# An antibody Fv against a helix-turn-helix regulator

The binder covers a patch on a Paenibacillaceae helix-turn-helix transcriptional regulator: one face of the N-terminal helix, an arginine-bearing loop, and the acidic start of the helix that follows the loop. All structures and binding effects here are computed, so read them as predictions rather than measurements.

Target sequence: MKRELLRQLREASGNRPEIAPKLGISVIHLRKLENGDVNPSATLMFKMSKFFCRAPEELFPDVIDSIN

Starting Fv: VH: EVQLVESGGGLVQPGGSLRLSCAASGFSISSISMHWVRQAPGKGLEWVAATSASSGWVTYADSVKGRFTISADTSKNTAYLQMNSLRAEDTAVYYCARGLTLTLPAFAYWGQGTLVTVSS VL: DIQMTQSPSSLSASVGDRVTITCRASQSIANLFAWYQQKPGKAPKLLIYSATSLQSGVPSRFSGSRSGTDFTLTISSLQPEDFATYYCQQSPPGYTFGQGTKVEIK

Here is the predicted structure of the unmutated complex.
């Protein structure tokens, strides 16, 4: 499941090679997160929430739904 | 039918406090992010704060950070804005709003607004 | 951070005119962009979301477009009920509204 808001916020901030280092992850890892192929750790999820100024469930709605 | 109803506005002196409420119906506030947007008389729109009740995430405009607190009570399906250390420039109609969906942040639903007047 | 320049600040037009309102973002914001209409004493009404998508219940004479960092709201044939103030809004990183455009019917 693609995380479209995450992708749009990332695109508004820069391309993946520019953004991934700022998040402390690889370009491939960032791509997989945007495409829904992997889940973030709790720490990474909150780091991305702070970086993009959005709630975790807004960036990762599929992760939050799976916990419930 | 989605409805948002604000309450708690009124006249208050500078330095005072007010608590605004936004009662929601037709949806659960635990499934969406809730926002406050204000409009000073004769002026444009200014976003103030947001909360997402599922995670407890909150975010504020710089103009209110440290003075305002947004919260939500999912058992009452109500969002709140606690406003402390009020200033004349906080005088505005305060709207609560929500987006189309959790991930589409365009504000499709608004309350009628509640007026806060900060004056000596 | 990102600045929004909305123009014009006001305009007067006749019923049937094509009206164009522009917002320019100071940098790329993807399609996280919306247009609102507000009449005196009322809450804003969403017209366009995601830069180009027409909100349910909004007349088809309203349309949104994007060219780079320029976003445009067009009213193809102005009606008397379109007298209002129009606001653009972008949402990355936060939520920023334009200053508004007042449309007056001649």

Binder residues are marked VH or VL, and numbering is sequential along each chain. The parent is always the best design so far.

## CDR-H2 and the acidic helix

VH S52 lies against target E57 and hydrogen-bonds to it. What does VH S52F do?

It is predicted to strengthen binding and becomes the parent. The ring rests on target A55, E57 and E58, while VH S54 gains a hydrogen bond to target E57. Broader packing, with a neighbor taking over the polar role, probably explains the gain.

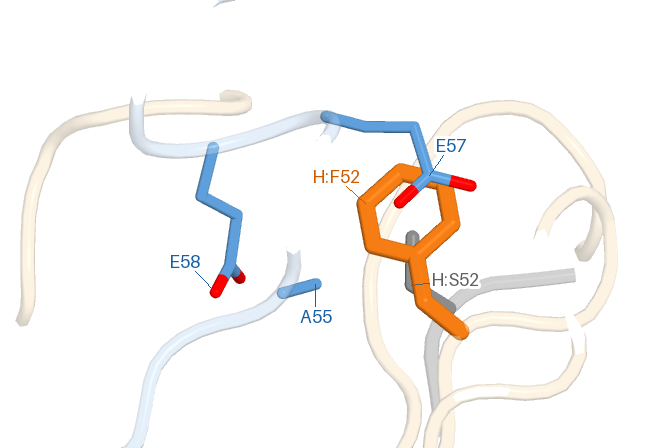
VH S52F beside target A55, E57 and E58, with the old side chain gray, the new one orange and target residues blue. Dashes in these pictures mark polar contacts in a single prediction; a bond that most other predictions lack is treated as absent in the text.

## The N-terminal helix and the arginine loop

VL L32 nestles against target L5, Q8 and L9. How does VL L32R fare?

It comes out far behind in the prediction, with no reliable placement on the target. A long, charged side chain probably suits this leucine-rich face poorly.

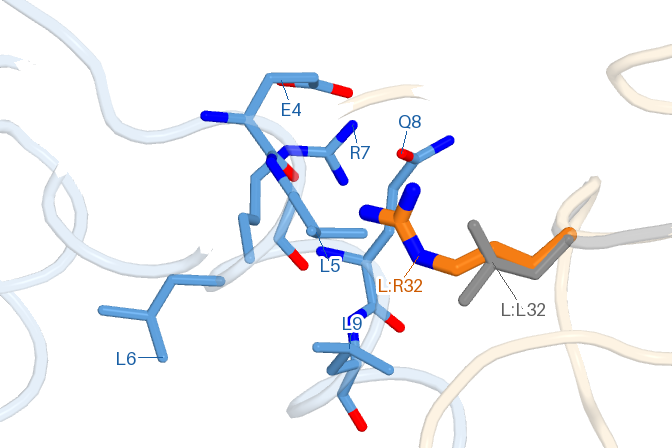
VL L32R laid onto the parent's pose, near target L5, Q8 and L9.

VH W57 covers target C53 through P56, and VL Q27 grazes target A12. What follows from VH W57S + VL Q27W?

Computed binding drops sharply, and no convincing complex emerges. Losing the broad tryptophan ring is a plausible cause, but the two substitutions cannot be separated.

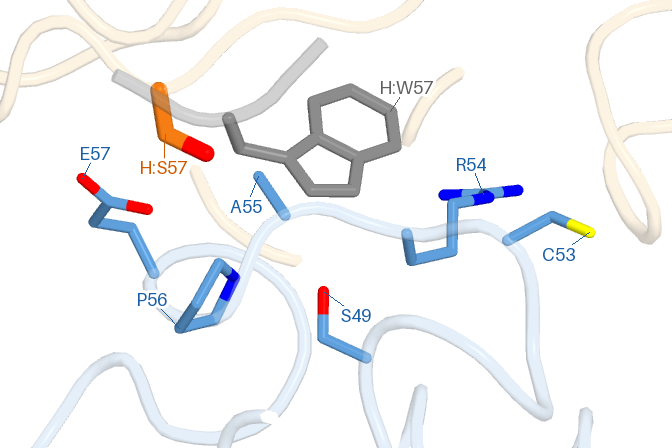
VH W57S beside target C53, R54, A55 and P56.

VL S91 hydrogen-bonds to target R54 through both backbone and side chain. What happens with VL S91R?

The variant is predicted to bind worse. The new arginine sits close to target R54, suggesting repulsion between positive charges.

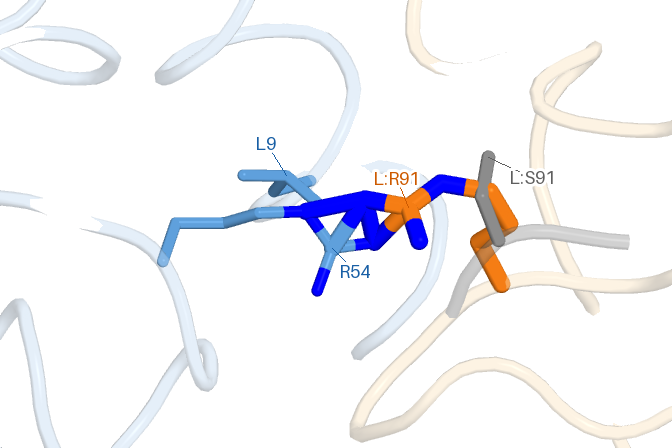
VL S91R with target L9 and R54.

VL S28 brushes target A12, and VL Y95 leans on target R54. How does VL S28D + Y95F compare with the parent?

It is predicted to bind far worse, and its position on the target is uncertain. The added charge, the missing hydroxyl or both could be responsible.

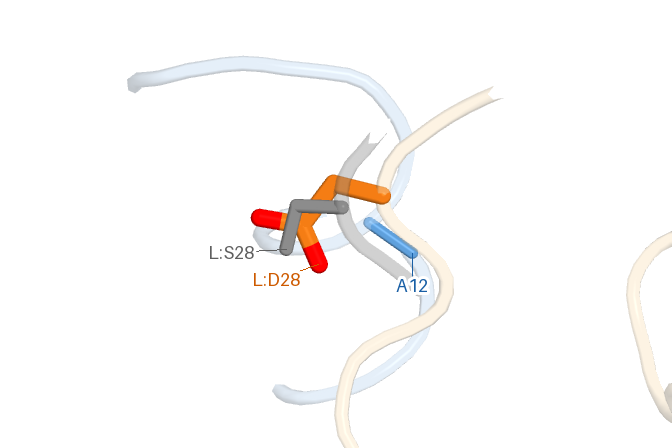
VL S28D laid onto the parent's pose, near target A12.

VH S54 hydrogen-bonds to target E57, as VL S91 does to target R54. What is the effect of VH S54G + VL S91R?

The pair is predicted to destabilize the complex greatly, leaving no dependable bound arrangement. VL S91R alone costs less, so glycine probably adds harm by removing a hydroxyl and loosening CDR-H2.

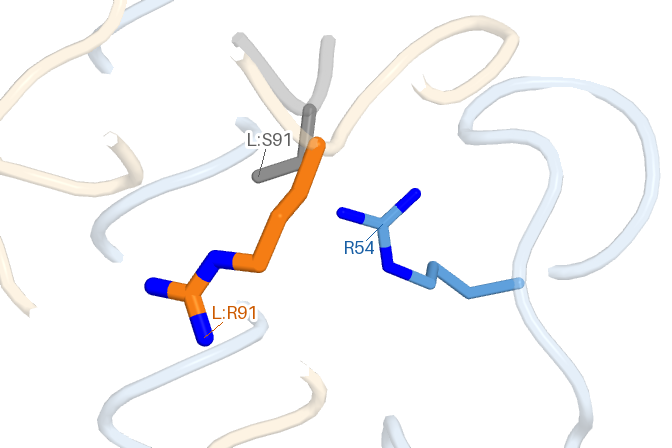
VL S91R laid onto the parent's pose, near target R54.

## Around CDR-L3

VL P92 rests on target A12, while VL G94 only skims target R54. Where does VL P92K + G94S land?

It comes out behind in the prediction. The lysine lies along target L9 and A12 and bonds to the latter's backbone, while the serine finds no lasting contact. VH S33 and S54 lose their hydrogen bonds to target E58 and E57, which may outweigh the local gain.

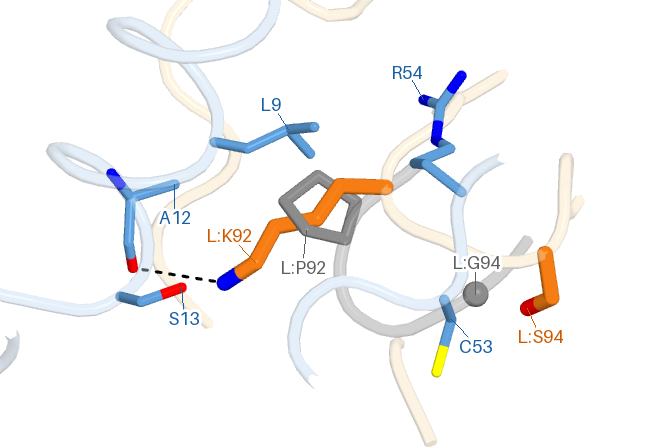
VL P92K + G94S with target L9, A12, C53 and R54.

And VL G94E alone, replacing that glycine at the fringe of target R54?

Computed binding goes down steeply. The glutamate has no stable partner, VH S33 loses its bond to target E58, and VH W57 and T59 leave target C53. Glycine may allow a loop shape that larger residues disturb.

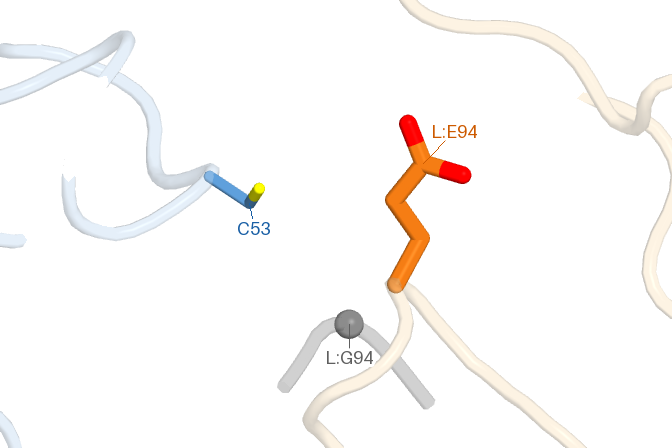
VL G94E near target C53.

VH W57 spans target C53 through P56, and VL S91 bonds to target R54. What comes of VH W57F + VL S91I?

Together they are predicted to weaken binding. The smaller ring no longer reaches target P56, the isoleucine scarcely meets target R54, and VH S33 and S54 lose their hydrogen bonds. Either substitution could contribute.

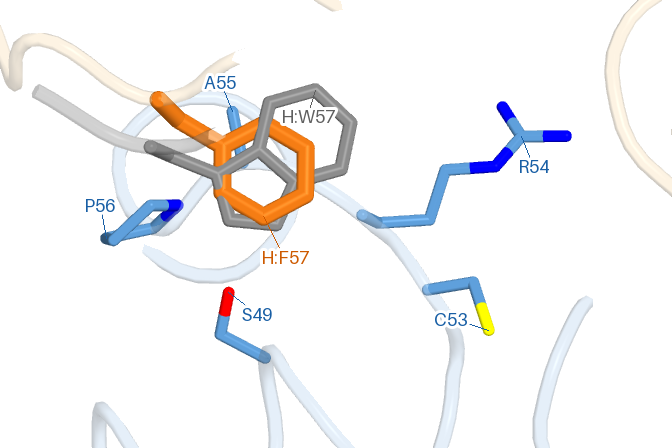
VH W57F beside target C53, R54, A55 and P56.

## VL contacts on the helix and loop

VL L32 touches target L5, Q8 and L9, while VL S91 engages target R54. How does VL L32Y + S91D do?

It falls far behind in the prediction. The aspartate forms a salt bridge with target R54, but the tyrosine meets only target L5 and Q8, leaving L9. The ring may fit this face less well than leucine.

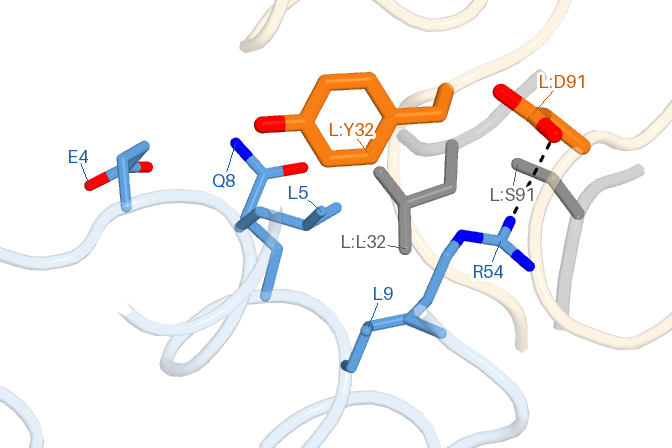
VL L32Y + S91D with target L5, Q8, L9 and R54.

What does VL S91D do alone, in place of the serine bonded to target R54?

Computed binding is about unchanged, and the parent stays. The salt bridge forms, but VL packing on target Q8, A12 and R54 is lost, perhaps cancelling the benefit. This points to VL L32Y as the main liability in the previous pair.

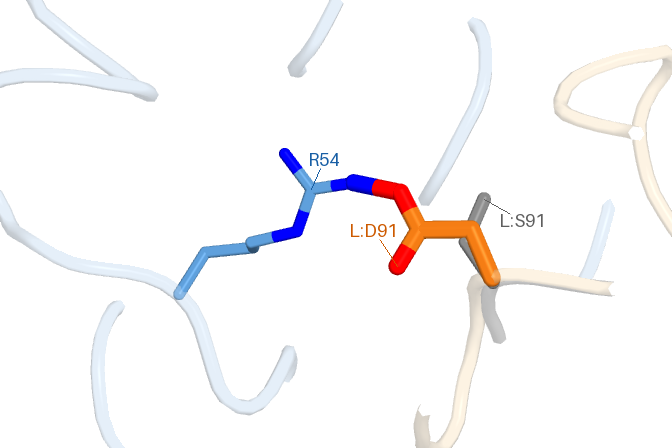
VL S91D beside target R54.

VL L32S puts a small polar residue where leucine meets target L5, Q8 and L9. What results?

The variant is predicted to bind far worse and has no well-defined pose. Taken with arginine and tyrosine, serine suggests that both leucine's hydrophobicity and its shape matter.

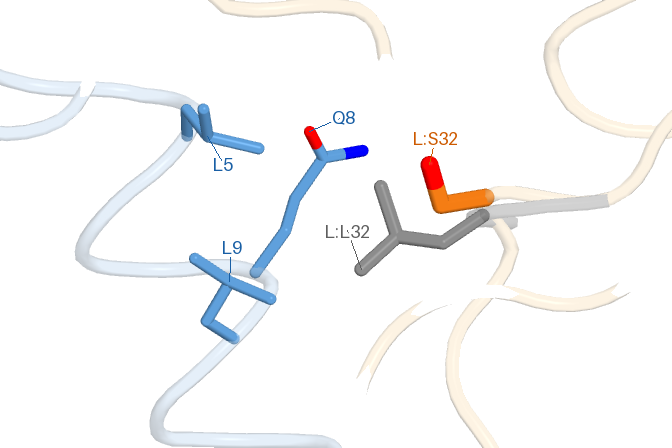
VL L32S laid onto the parent's pose, near target L5, Q8 and L9.

## The tip of CDR-L3

VL P92 sits against target A12. What does VL P92V change?

Computed binding goes up, making this the new parent. Valine contacts target L9, VH L102 and T103 reach target P61, and VL N31 gains a backbone hydrogen bond to target Q8, although VL S91 loses its side-chain bond to target R54. A compact hydrophobic residue without proline's constraint may let both chains settle better.

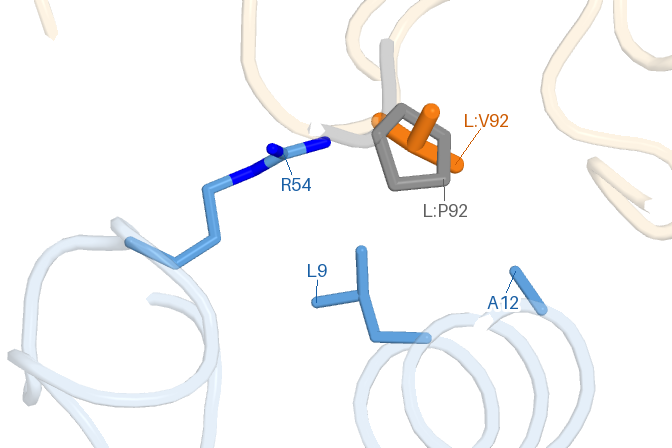
VL P92V with target L9, A12 and R54.

VL S91 now holds target R54 through its backbone alone, and VL P93 touches target C53. How does VL S91Q + P93R fare?

The pair is predicted to stabilize the complex, and both substitutions are carried forward. Glutamine keeps the backbone bond, while arginine stays on target C53 and bonds to the backbone of target F51. VL V92 adds a backbone bond to target R54, and VL S28 meets target A12. The added hydrogen bonds probably help, though neither substitution can be credited alone.

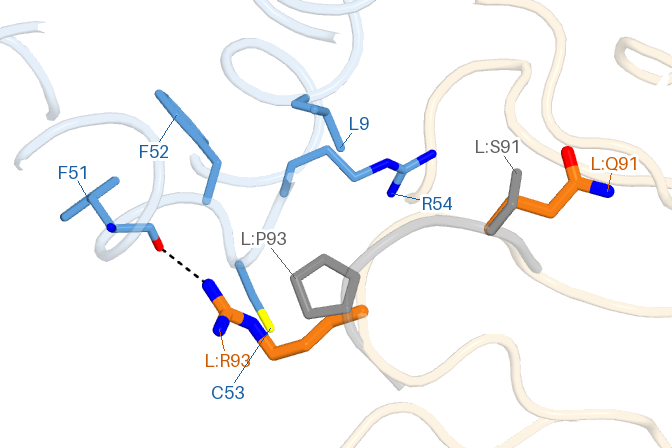
VL S91Q + P93R with target F51, C53 and R54.

VL R93 contacts target F51 and C53, and VL Y95 both packs against and hydrogen-bonds to target R54. What about VL R93E + Y95R?

This variant is predicted to bind worse. Glutamate retains target C53 but loses the bond to F51, and the new arginine approaches target R54. Both plausibly cost something, since glutamate cannot donate to a backbone carbonyl and like charges repel.

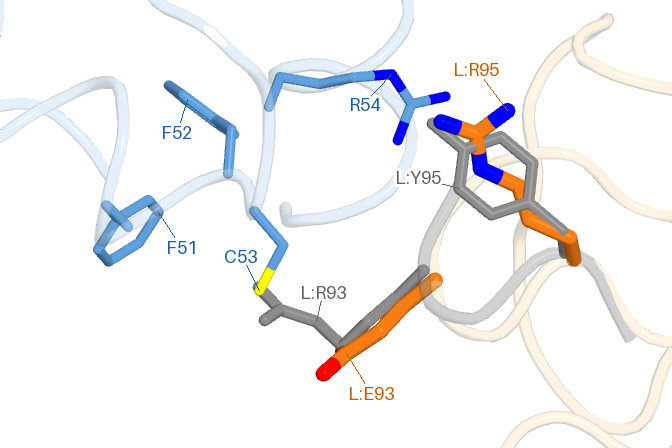
VL R93E + Y95R with target F51, C53 and R54.

In this parent, VL V92 touches target L9 and A12 and makes a backbone bond to target R54. What does VL V92Y do?

It comes out behind in the prediction. Tyrosine keeps those contacts and adds packing and a hydrogen bond with target S13, but VL L32 leaves target L5 and VH S33 loses target E58. Its bulk may shift the rest of the interface.

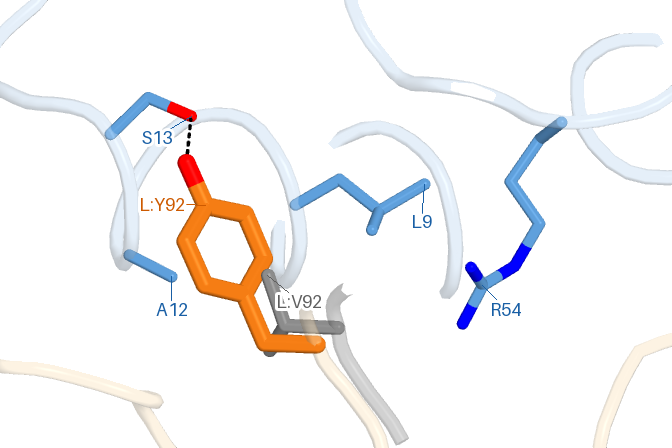
VL V92Y with target L9, A12, S13 and R54.

## The whole interface

The best design carries VH S52F with VL S91Q + P92V + P93R. It is predicted to bind far better than the start, and its interface is modeled with confidence.

Its sequence: VH: EVQLVESGGGLVQPGGSLRLSCAASGFSISSISMHWVRQAPGKGLEWVAATFASSGWVTYADSVKGRFTISADTSKNTAYLQMNSLRAEDTAVYYCARGLTLTLPAFAYWGQGTLVTVSS VL: DIQMTQSPSSLSASVGDRVTITCRASQSIANLFAWYQQKPGKAPKLLIYSATSLQSGVPSRFSGSRSGTDFTLTISSLQPEDFATYYCQQQVRGYTFGQGTKVEIK

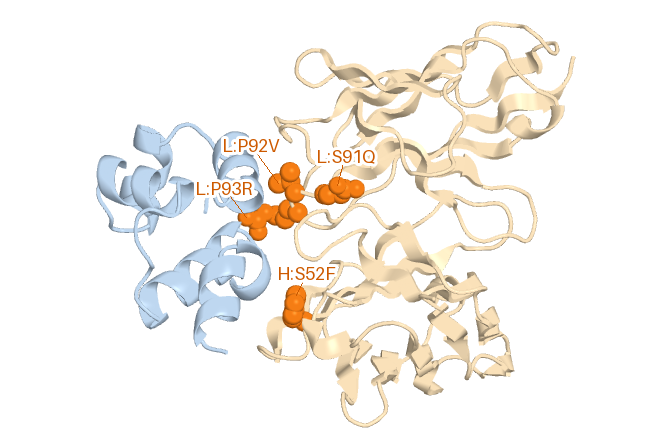
The whole final complex, with the target pale blue, the binder pale orange and side chains that differ from the start as orange spheres.

Along target C53 to E58, the predictions favor aromatic packing from VH F52 and W57, with VH S33, S54 and S55 hydrogen-bonding to the glutamates. VH L102 and T103 cover nearby target P61. On the N-terminal helix, they favor moderately sized aliphatic side chains: leucine at VL 32 and valine at VL 92.

Around target R54, the favored arrangement combines backbone hydrogen bonds from VL 91 and 92, glycine at VL 94 and tyrosine at VL 95. Arginine at VL 93, paired with glutamine at VL 91, reaches the backbone of target F51.

The predictions argue against positive charge close to target R54, charged, small polar or bulky replacements for VL L32, glutamate at VL 94, and a large ring at VL 92 that gains local contacts while others are lost.